Client: The target is a TraR/DksA family transcriptional regulator from Microcella: MSNERDEHGAADALARRRAEAAARVEQMRHELRAVQSARSTNSDDDEHDPEGATMSQAWSQVSGVLDSAVRELDELDTALERVATGDYGICRRCGRAIDPARLDARPGAALCIDCARLAG

The starting binder is a nanobody, numbered sequentially along its chain: QVQLQESGGGLVQAGGSLRLSCAASGSISSFHTSDWDRQAPGKQRELVATIIGKRVIIYADSVKGRFTISRDNAKNTVYLQMNSLKPEDTAVYYCNAKVYPDDDTVQQYWGQGTQVTVSS

Backbone model:
């Protein structure tokens, strides 16, 4: 869509969504540091392996949420870059519009689902 | 099979510097989450530093200001720059990493460790 108002609206929606994701990242960073401090004073597991399988369930849960929030934030940054360059929502391989549902789930998508499957 | 390989460990005098590297042994997707852990003899394994996505970096309090985690996605390599080393930094250092080749898949890789010894 090349309508100026539609592009402005998409950038605004992405920017609001980015602000929310950034806030979640900061919240989860704080929580992860709190869990990290508690773990440094206590041991709760005696298993020995390189990945640190002895990490608490709290650490694993918070770090998983943080990982997801960071992935979303990075996707939204990529999407905003593409709005700025005029190629948001357009498959760079075939030139067709990327399905809106795919963009909602993966704002940073550069390829439609069909072309992404060929790449992968 | 793909493994992570740590390198750059060794013996160094207190106050010195070392740079650890962690690289995949084969072709894999770019790292998203990368961690450095360490374990000294008779001590609990502890997180040293983590980098998540393009922007979130967390350090253990004991290394803040002295250690820097970074990543080169083109080489799929994670680094740990260790400055102002102290005898209490003596440990085996481990890396691990997560990648997301697509929306529904996570792959996780572990290294075998590299020894860092800091003499007083």
């Amino acid at each position: 869509m090349s309508n100026e108002r539609d592009e402005h609206g998409a950038a605004d929606a992405l920017a609001r969504r980015r602000a929310e994701a950034a806030a979640r990242v900061e919240q989860m960073r704080h929580e992860l540091r709190a869990v990290q401090s508690a773990r440094s004073t206590n041991s709760d597991d005696d298993e020995h392996d390189p990945e640190g399988a002895t990490m608490s369930q709290a650490w694993s849960q918070v770090s998983g949420v943080l990982d997801s929030a960071v992935r979303e934030l990075d996707e939204l940054d990529t999407a905003l870059e593409r709005v700025a360059t005029g190629d948001y929502g357009i498959c760079r391989r075939c030139g067709r519009a990327i399905d809106p549902a795919r963009l909602d789930a993966r704002p940073g998508a550069a390829l439609c689902i069909d072309c992404a499957r060929l790449a992968g | 099979q793909v493994q992570l390989q740590e390198s750059g460990g060794g013996l160094v005098q207190a106050g010195g510097s070392l740079r650890l590297s962690c690289a995949a042994s084969g072709s894999i997707s770019s790292f998203h989450t990368s961690d450095w852990d360490r374990q000294a003899p008779g001590k609990q394994r502890e997180l040293v530093a983590t980098i998540i996505g393009k922007r979130v970096i967390i350090y253990a309090d004991s290394v803040k200001g002295r250690f820097t985690i970074s990543r080169d996605n083109a080489k799929n390599t994670v680094y740990l720059q260790m400055n102002s080393l102290k005898p209490e930094d003596t440990a085996v250092y481990y890396c691990n990493a997560k990648v997301y080749p697509d929306d529904d898949t996570v792959q996780q890789y572990w290294g075998q460790g590299t020894q860092v010894t800091v003499s007083s």

Where do they meet?

Consultant: Mostly on a helical face of the target. CDR2 covers its L66, V70 and L73 and reaches D74 and D77. CDR1 and CDR3 meet its D67 and R71, and CDR3 also reaches R106 in a loop. All structures and binding outcomes here are predictions from a modeled interface, not measurements. Each step is compared with the incumbent, the best design so far.

Client: The first step is S29G, K54R, R55H and Q108Y. Binder K54 lies against target D74, and R55 pairs with D74 and D77 near target R18. The other two make no steady contact.

Consultant: Predicted binding is essentially unchanged, so the start remains the incumbent. R54 forms salt bridges with target D74 and E81, while H55 has only hydrogen bonds to D74 and D77 in place of salt bridges. Gain and loss may cancel.

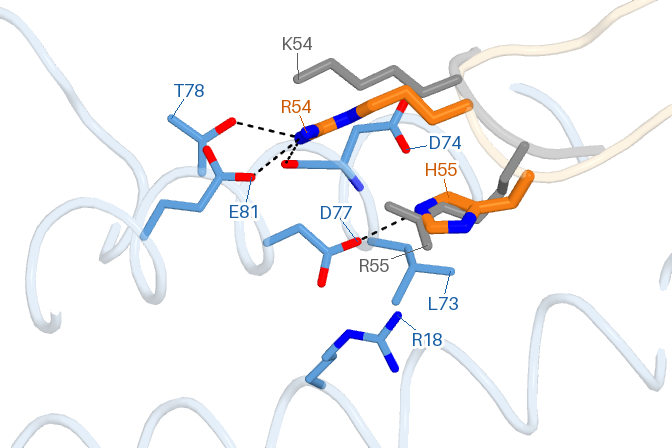
R55H and K54R near target D74, D77 and E81, with old side chains gray, new ones orange and target residues blue. The close-ups each come from a single predicted structure, whose polar contacts are dashed; a bond that most other predictions lack is treated as absent in the text.

Client: What about H32M, K98H and Y100E? All three original residues bond to target D67.

Consultant: Predicted affinity decreases sharply, and no reliable pose emerges. Removing these partners while bringing in another acid probably leaves D67 poorly matched.

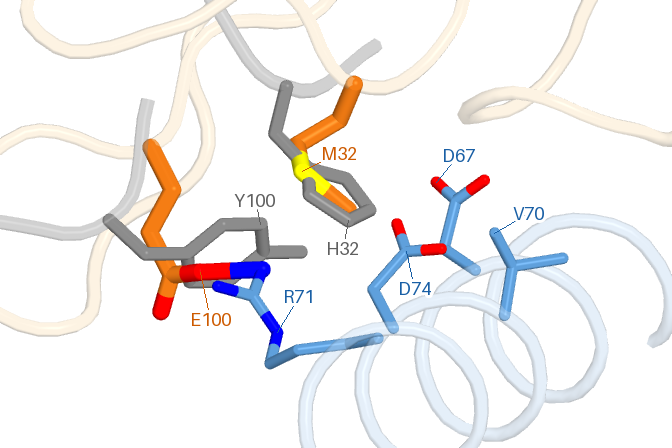
H32M and Y100E beside target D67, V70 and R71.

Client: And S30R, T33R and D102E? Binder T33 grazes target D67; the others have no lasting contact.

Consultant: This is predicted to stabilize the complex and becomes the incumbent. The pose shifts: binder R33 hydrogen-bonds to target S63, and E102 pairs with target R102 and rests on L111 and A116. Binder D104 replaces D103 as partner to R106. The longer side chains at 33 and 102 plausibly help through reach, though neither is tested alone.

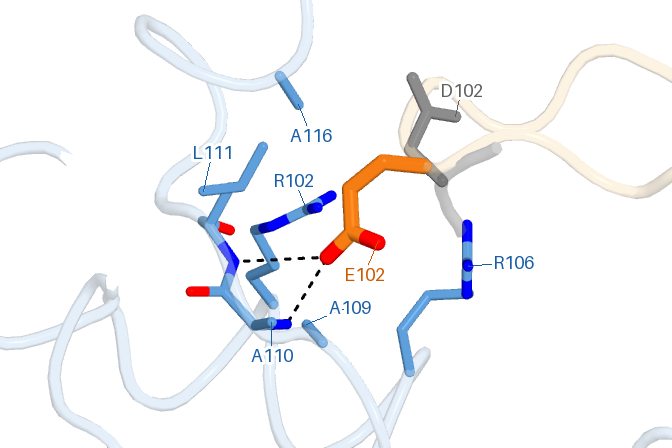
D102E near target R102, R106 and A116, with the old binder laid onto the new pose.

Client: Next come R30Q, I52V, R55Y and D104Q. Binder R30 is free, I52 touches target L66, D67 and V70, R55 pairs with D74 and D77, and D104 with R106.

Consultant: Predicted binding is stronger, and all four substitutions carry forward. Y55 lies along target V70, L73 and D74, hydrogen-bonds to D77, and bonds through its backbone to R29. V52 keeps V70, while Q30 and Q104 make no steady contact. Tyrosine may suit this partly greasy, partly acidic patch while avoiding repulsion from target R18.

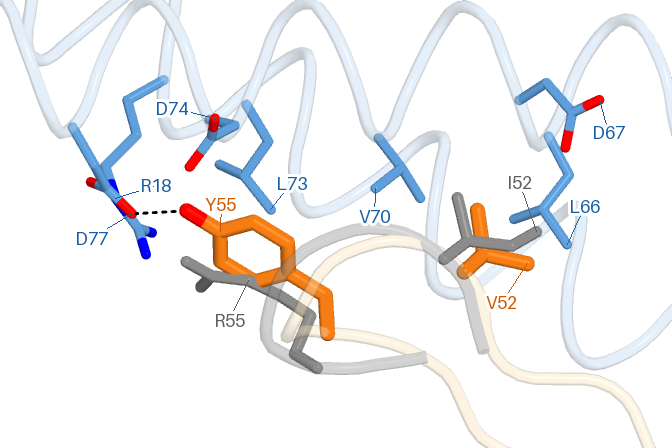
R55Y and I52V among target R18, V70, L73 and D77.

Client: H32N with R33S? Binder H32 touches target V70, R71 and the backbone of D67; binder R33 now bonds to both S63 and D67.

Consultant: The pair is computed to be strongly unfavorable. N32 still reaches D67 and R71, but S33 only brushes D67. Losing the arginine's salt bridge and hydrogen bond is a likely cause.

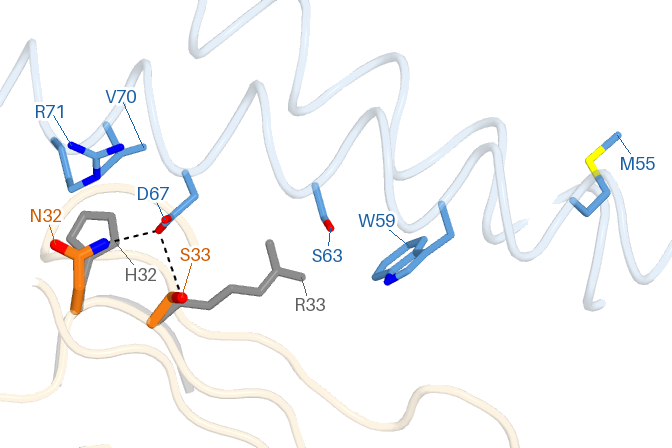
H32N and R33S near target S63, D67 and R71.

Client: How about V52P, Y55F, Y59H and E102F? V52 sits on target V70, Y55 bonds to D77, Y59 skims Q36, and E102 pairs with R102.

Consultant: They are predicted to diminish binding greatly, with no dependable pose. Phenylalanine supplies neither the hydroxyl at 55 nor the charge at 102, and proline may distort CDR2.

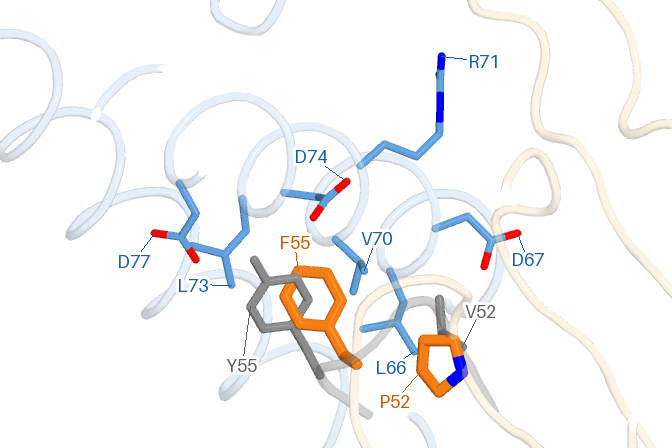
Y55F and V52P near target V70, L73 and D77, laid onto the incumbent's pose.

Client: Take I58F and Y100R. I58 nestles against target R29, L32 and R33, and Y100 against R71.

Consultant: Predicted binding is much weaker. F58 trades target R29 for Q36 and W59, while R100 lands close to target R71 and R106. Repulsion among those arginines could explain it, though the bulkier F58 may contribute.

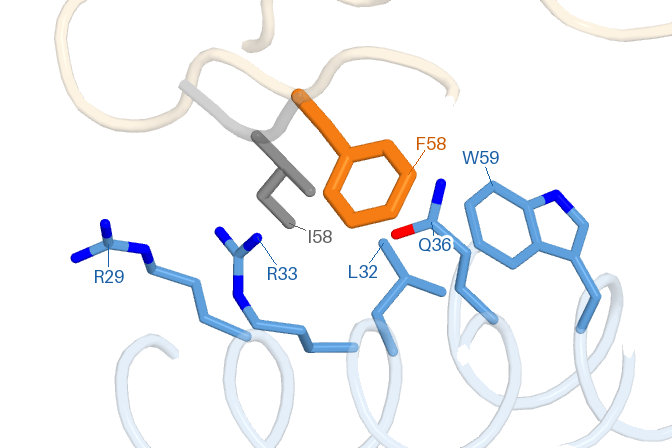
I58F among target R29, L32, R33, Q36 and W59.

Client: What of G53A and Y55N? G53 just grazes target V70, and Y55 covers V70, L73 and D74.

Consultant: They are predicted to destabilize the complex severely, leaving its arrangement uncertain. Asparagine lacks the ring's packing surface, and even a methyl group may crowd position 53.

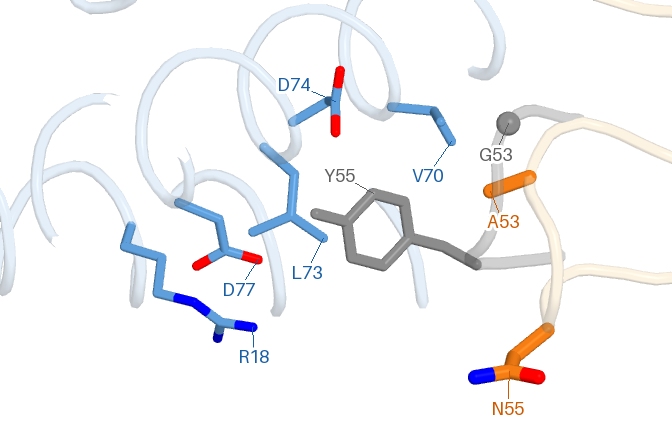
Y55N and G53A near target V70, L73 and D74, laid onto the incumbent's pose.

Client: Then R33Y and E102D? Binder R33 holds target S63 and D67, and E102 holds target R102.

Consultant: Predicted affinity decreases steeply. The pose moves, with Y33 turning to target R29 and V70 and the D102 backbone bonding to R71. Both salt bridges disappear, and the new contacts apparently cannot compensate.

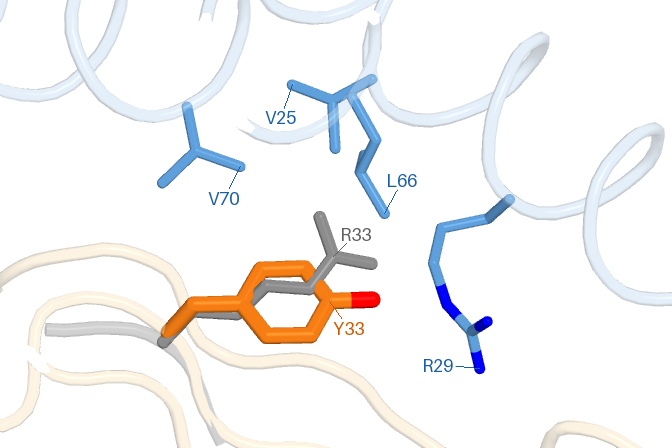
R33Y near target R29 and V70, with the old binder laid onto the new pose.

Client: Consider G53D and E102Y, replacing the glycine by target V70 and the glutamate paired with R102.

Consultant: This step is computed to be highly unfavorable and yields no trustworthy pose. It removes a salt bridge and probably puts an acid too near the target's own acidic face.

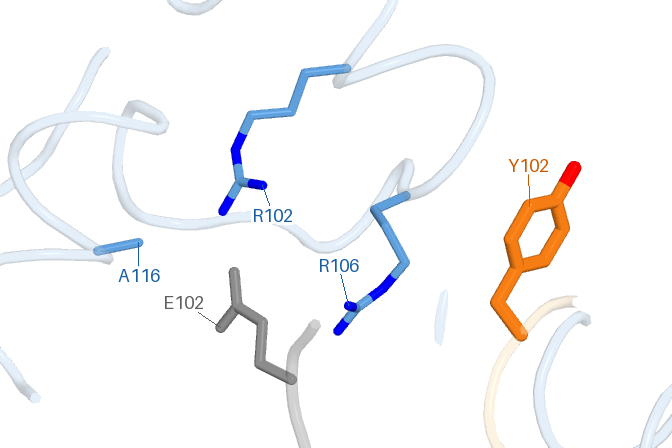
E102Y near target R102, R106 and A116, laid onto the incumbent's pose.

Client: R33T and Y55H? The old residues bond to target S63 and D67, and to R29 and D77, respectively.

Consultant: Predicted binding is far weaker, without a convincing pose. Threonine cannot form a salt bridge, and histidine likely covers less of the target helix than tyrosine.

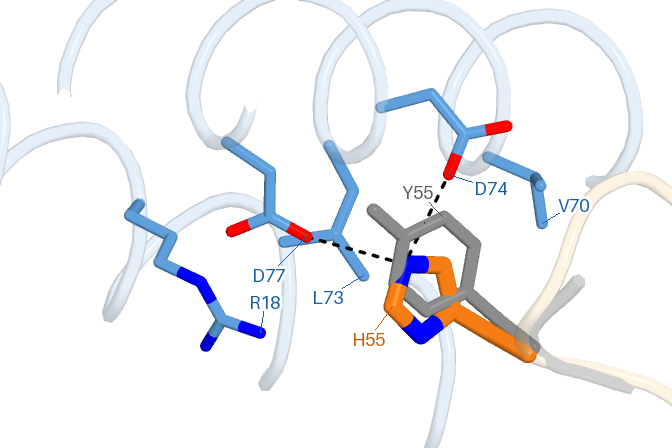
Y55H beside target V70, L73, D74 and D77.

Client: Now H32Y, D35Y and Y55R. H32 touches target D67, V70 and R71, D35 has no steady partner, and Y55 lies over L73.

Consultant: The set is predicted to diminish binding heavily, and no pose is clear. Arginine at 55 has docked before, so the added bulk at 32 or 35 is suspect.

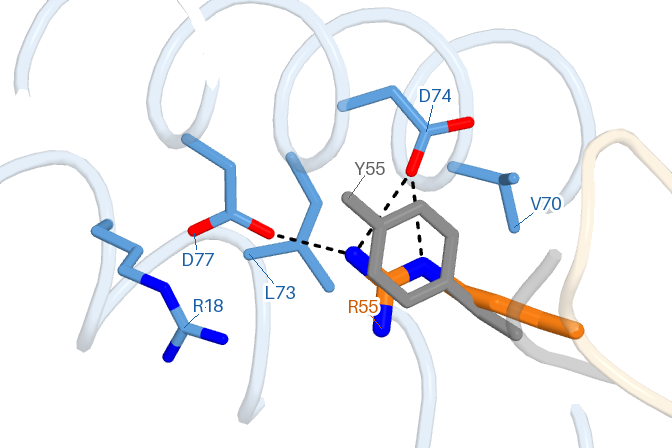
Y55R near target R18, L73, D74 and D77.

Client: What about R33T with Y55R, restoring the starting residues at the contacts with target D67 and D77?

Consultant: Predicted affinity decreases. T33 hydrogen-bonds to D67 but loses S63. R55 pairs with D77, yet gives up the ring's packing and sits near target R18. This suggests that at least one of the reversed substitutions contributes to the earlier gains.

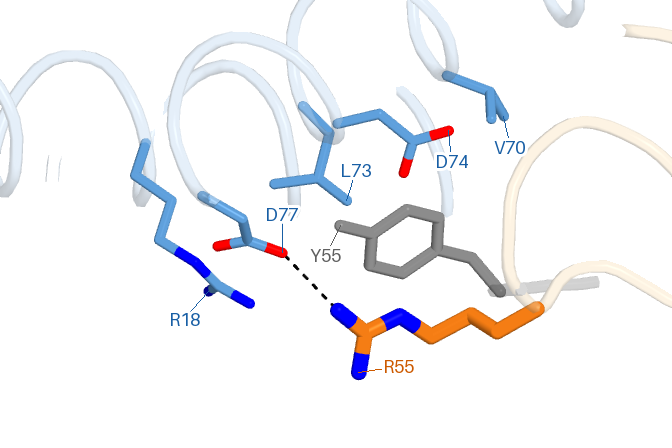
Y55R among target R18, V70, L73 and D77.

Client: And K98G with D103E? K98 pairs with target D67, while D103 lightly touches target R102 and I113.

Consultant: They are predicted to destabilize the complex. E103 gains salt bridges to target R102 and R106, but G98 offers D67 nothing. The lost lysine seems to outweigh the new pairing.

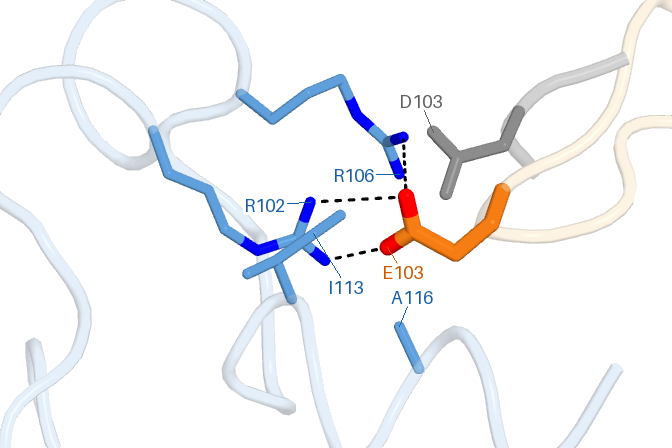
D103E near target R102, R106, I113 and A116.

Client: K54G, Y55R and K98S? K54 skims target D74, Y55 bonds to D77, and K98 pairs with D67.

Consultant: Predicted binding is weaker. R55 keeps the packing and pairs with D74 and D77, but lies near target R18, while G54 and S98 lose touch with the target. That repulsion and the missing bridge to D67 are plausible costs.

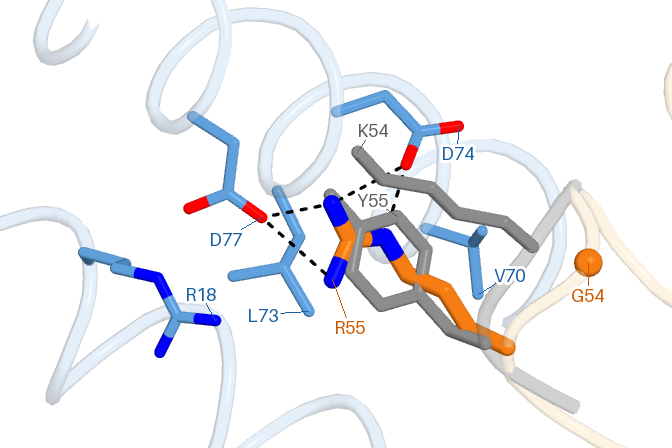
Y55R and K54G near target R18, D74 and D77.

Client: How do H32Q, K54D and Y100W fare? H32 and Y100 both touch target R71, and K54 is beside D74.

Consultant: They are computed to be very unfavorable, with no credible pose. Aspartate at 54 would face the target's acids, and tryptophan may be too large at 100.

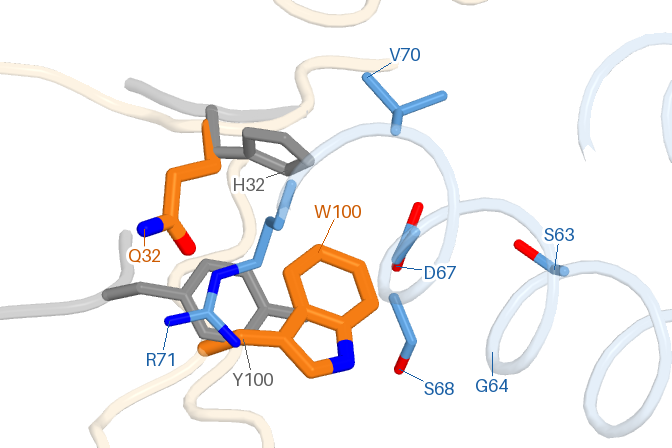
H32Q and Y100W near target D67, V70 and R71, laid onto the incumbent's pose.

Client: Next is H32N with K54R. H32 contacts target D67, V70 and R71; K54 makes only glancing contact with D74.

Consultant: The pair is predicted to boost binding and becomes the incumbent. R54 bridges target D74 and E81, N32 keeps only R71, and Y55 gains a bond to the L73 backbone. The new salt bridges likely help, although K54R gives no net gain in the first step's combination. N32's acceptance here also points to R33S as the earlier liability.

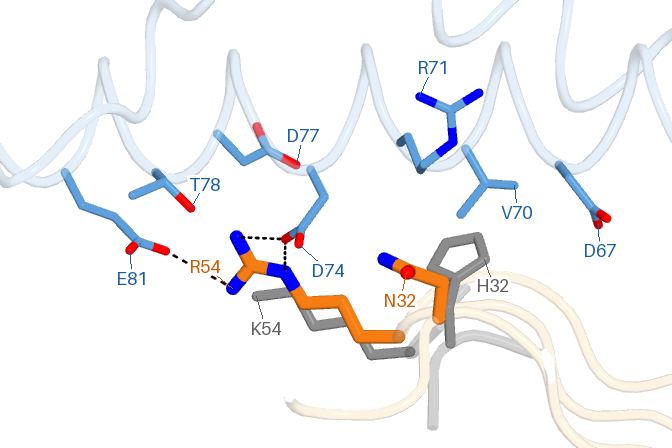
H32N and K54R near target R71, D74 and E81.

Client: R54E, Y55T and Y100I? R54 pairs with target D74 and E81, Y55 spans V70 to D77, and Y100 now bonds to D67 and touches R71.

Consultant: Predicted affinity decreases drastically, and the pose is unresolved. Charge reversal probably turns attraction into repulsion at 54, and both aromatic contacts go with it.

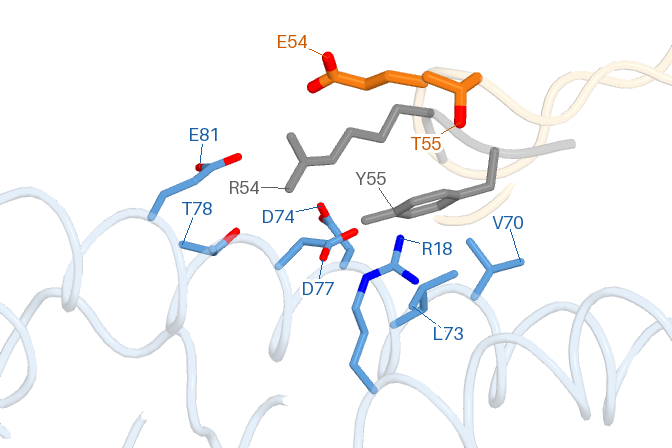
Y55T and R54E near target D74, D77 and E81, laid onto the incumbent's pose.

Client: What about V52N, I58D and K98N? V52 rests on target V70, I58 on L32 and R33, and K98 pairs with D67.

Consultant: They are predicted to destabilize the complex substantially. In a shifted pose, N52 bonds to D67, D58 pairs with target R29 and R33, and N98 touches W59. These contacts apparently cannot replace the lysine's salt bridge and the nonpolar packing on L32 and L66.

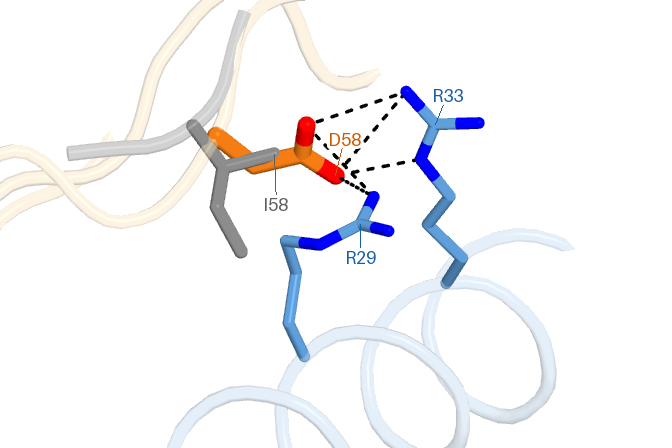
I58D beside target R29 and R33, with the old binder laid onto the new pose.

Client: Which design is best overall?

Consultant: The incumbent, carrying S30Q, H32N, T33R, I52V, K54R, R55Y, D102E and D104Q. Its predicted binding is much stronger than the start's, with moderate confidence in the interface: QVQLQESGGGLVQAGGSLRLSCAASGSISQFNRSDWDRQAPGKQRELVATIVGRYVIIYADSVKGRFTISRDNAKNTVYLQMNSLKPEDTAVYYCNAKVYPEDQTVQQYWGQGTQVTVSS

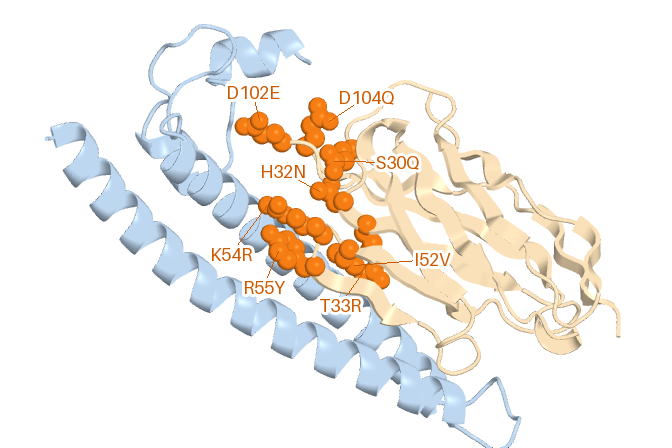
The final complex, target pale blue and binder pale orange, with side chains that differ from the start as orange spheres.

Client: So what does this target want?

Consultant: The predictions favor positive charges facing its acids: binder R33 and K98 at D67, and R54 at D74 and E81. They favor tyrosine at 55, covering target V70 and L73 while bonding to D77, and at 100, against D67 and R71. Aliphatic binder residues V52, V56 and I58 cover target V70, L66 and L32, and glutamate at 102 meets target R102 and R106.

They disfavor acids at binder 53, 54 or 100, arginine at 100, replacing G53, and giving up the charges at 33, 98 or 102. Since substitutions always come in groups, each preference remains an inference.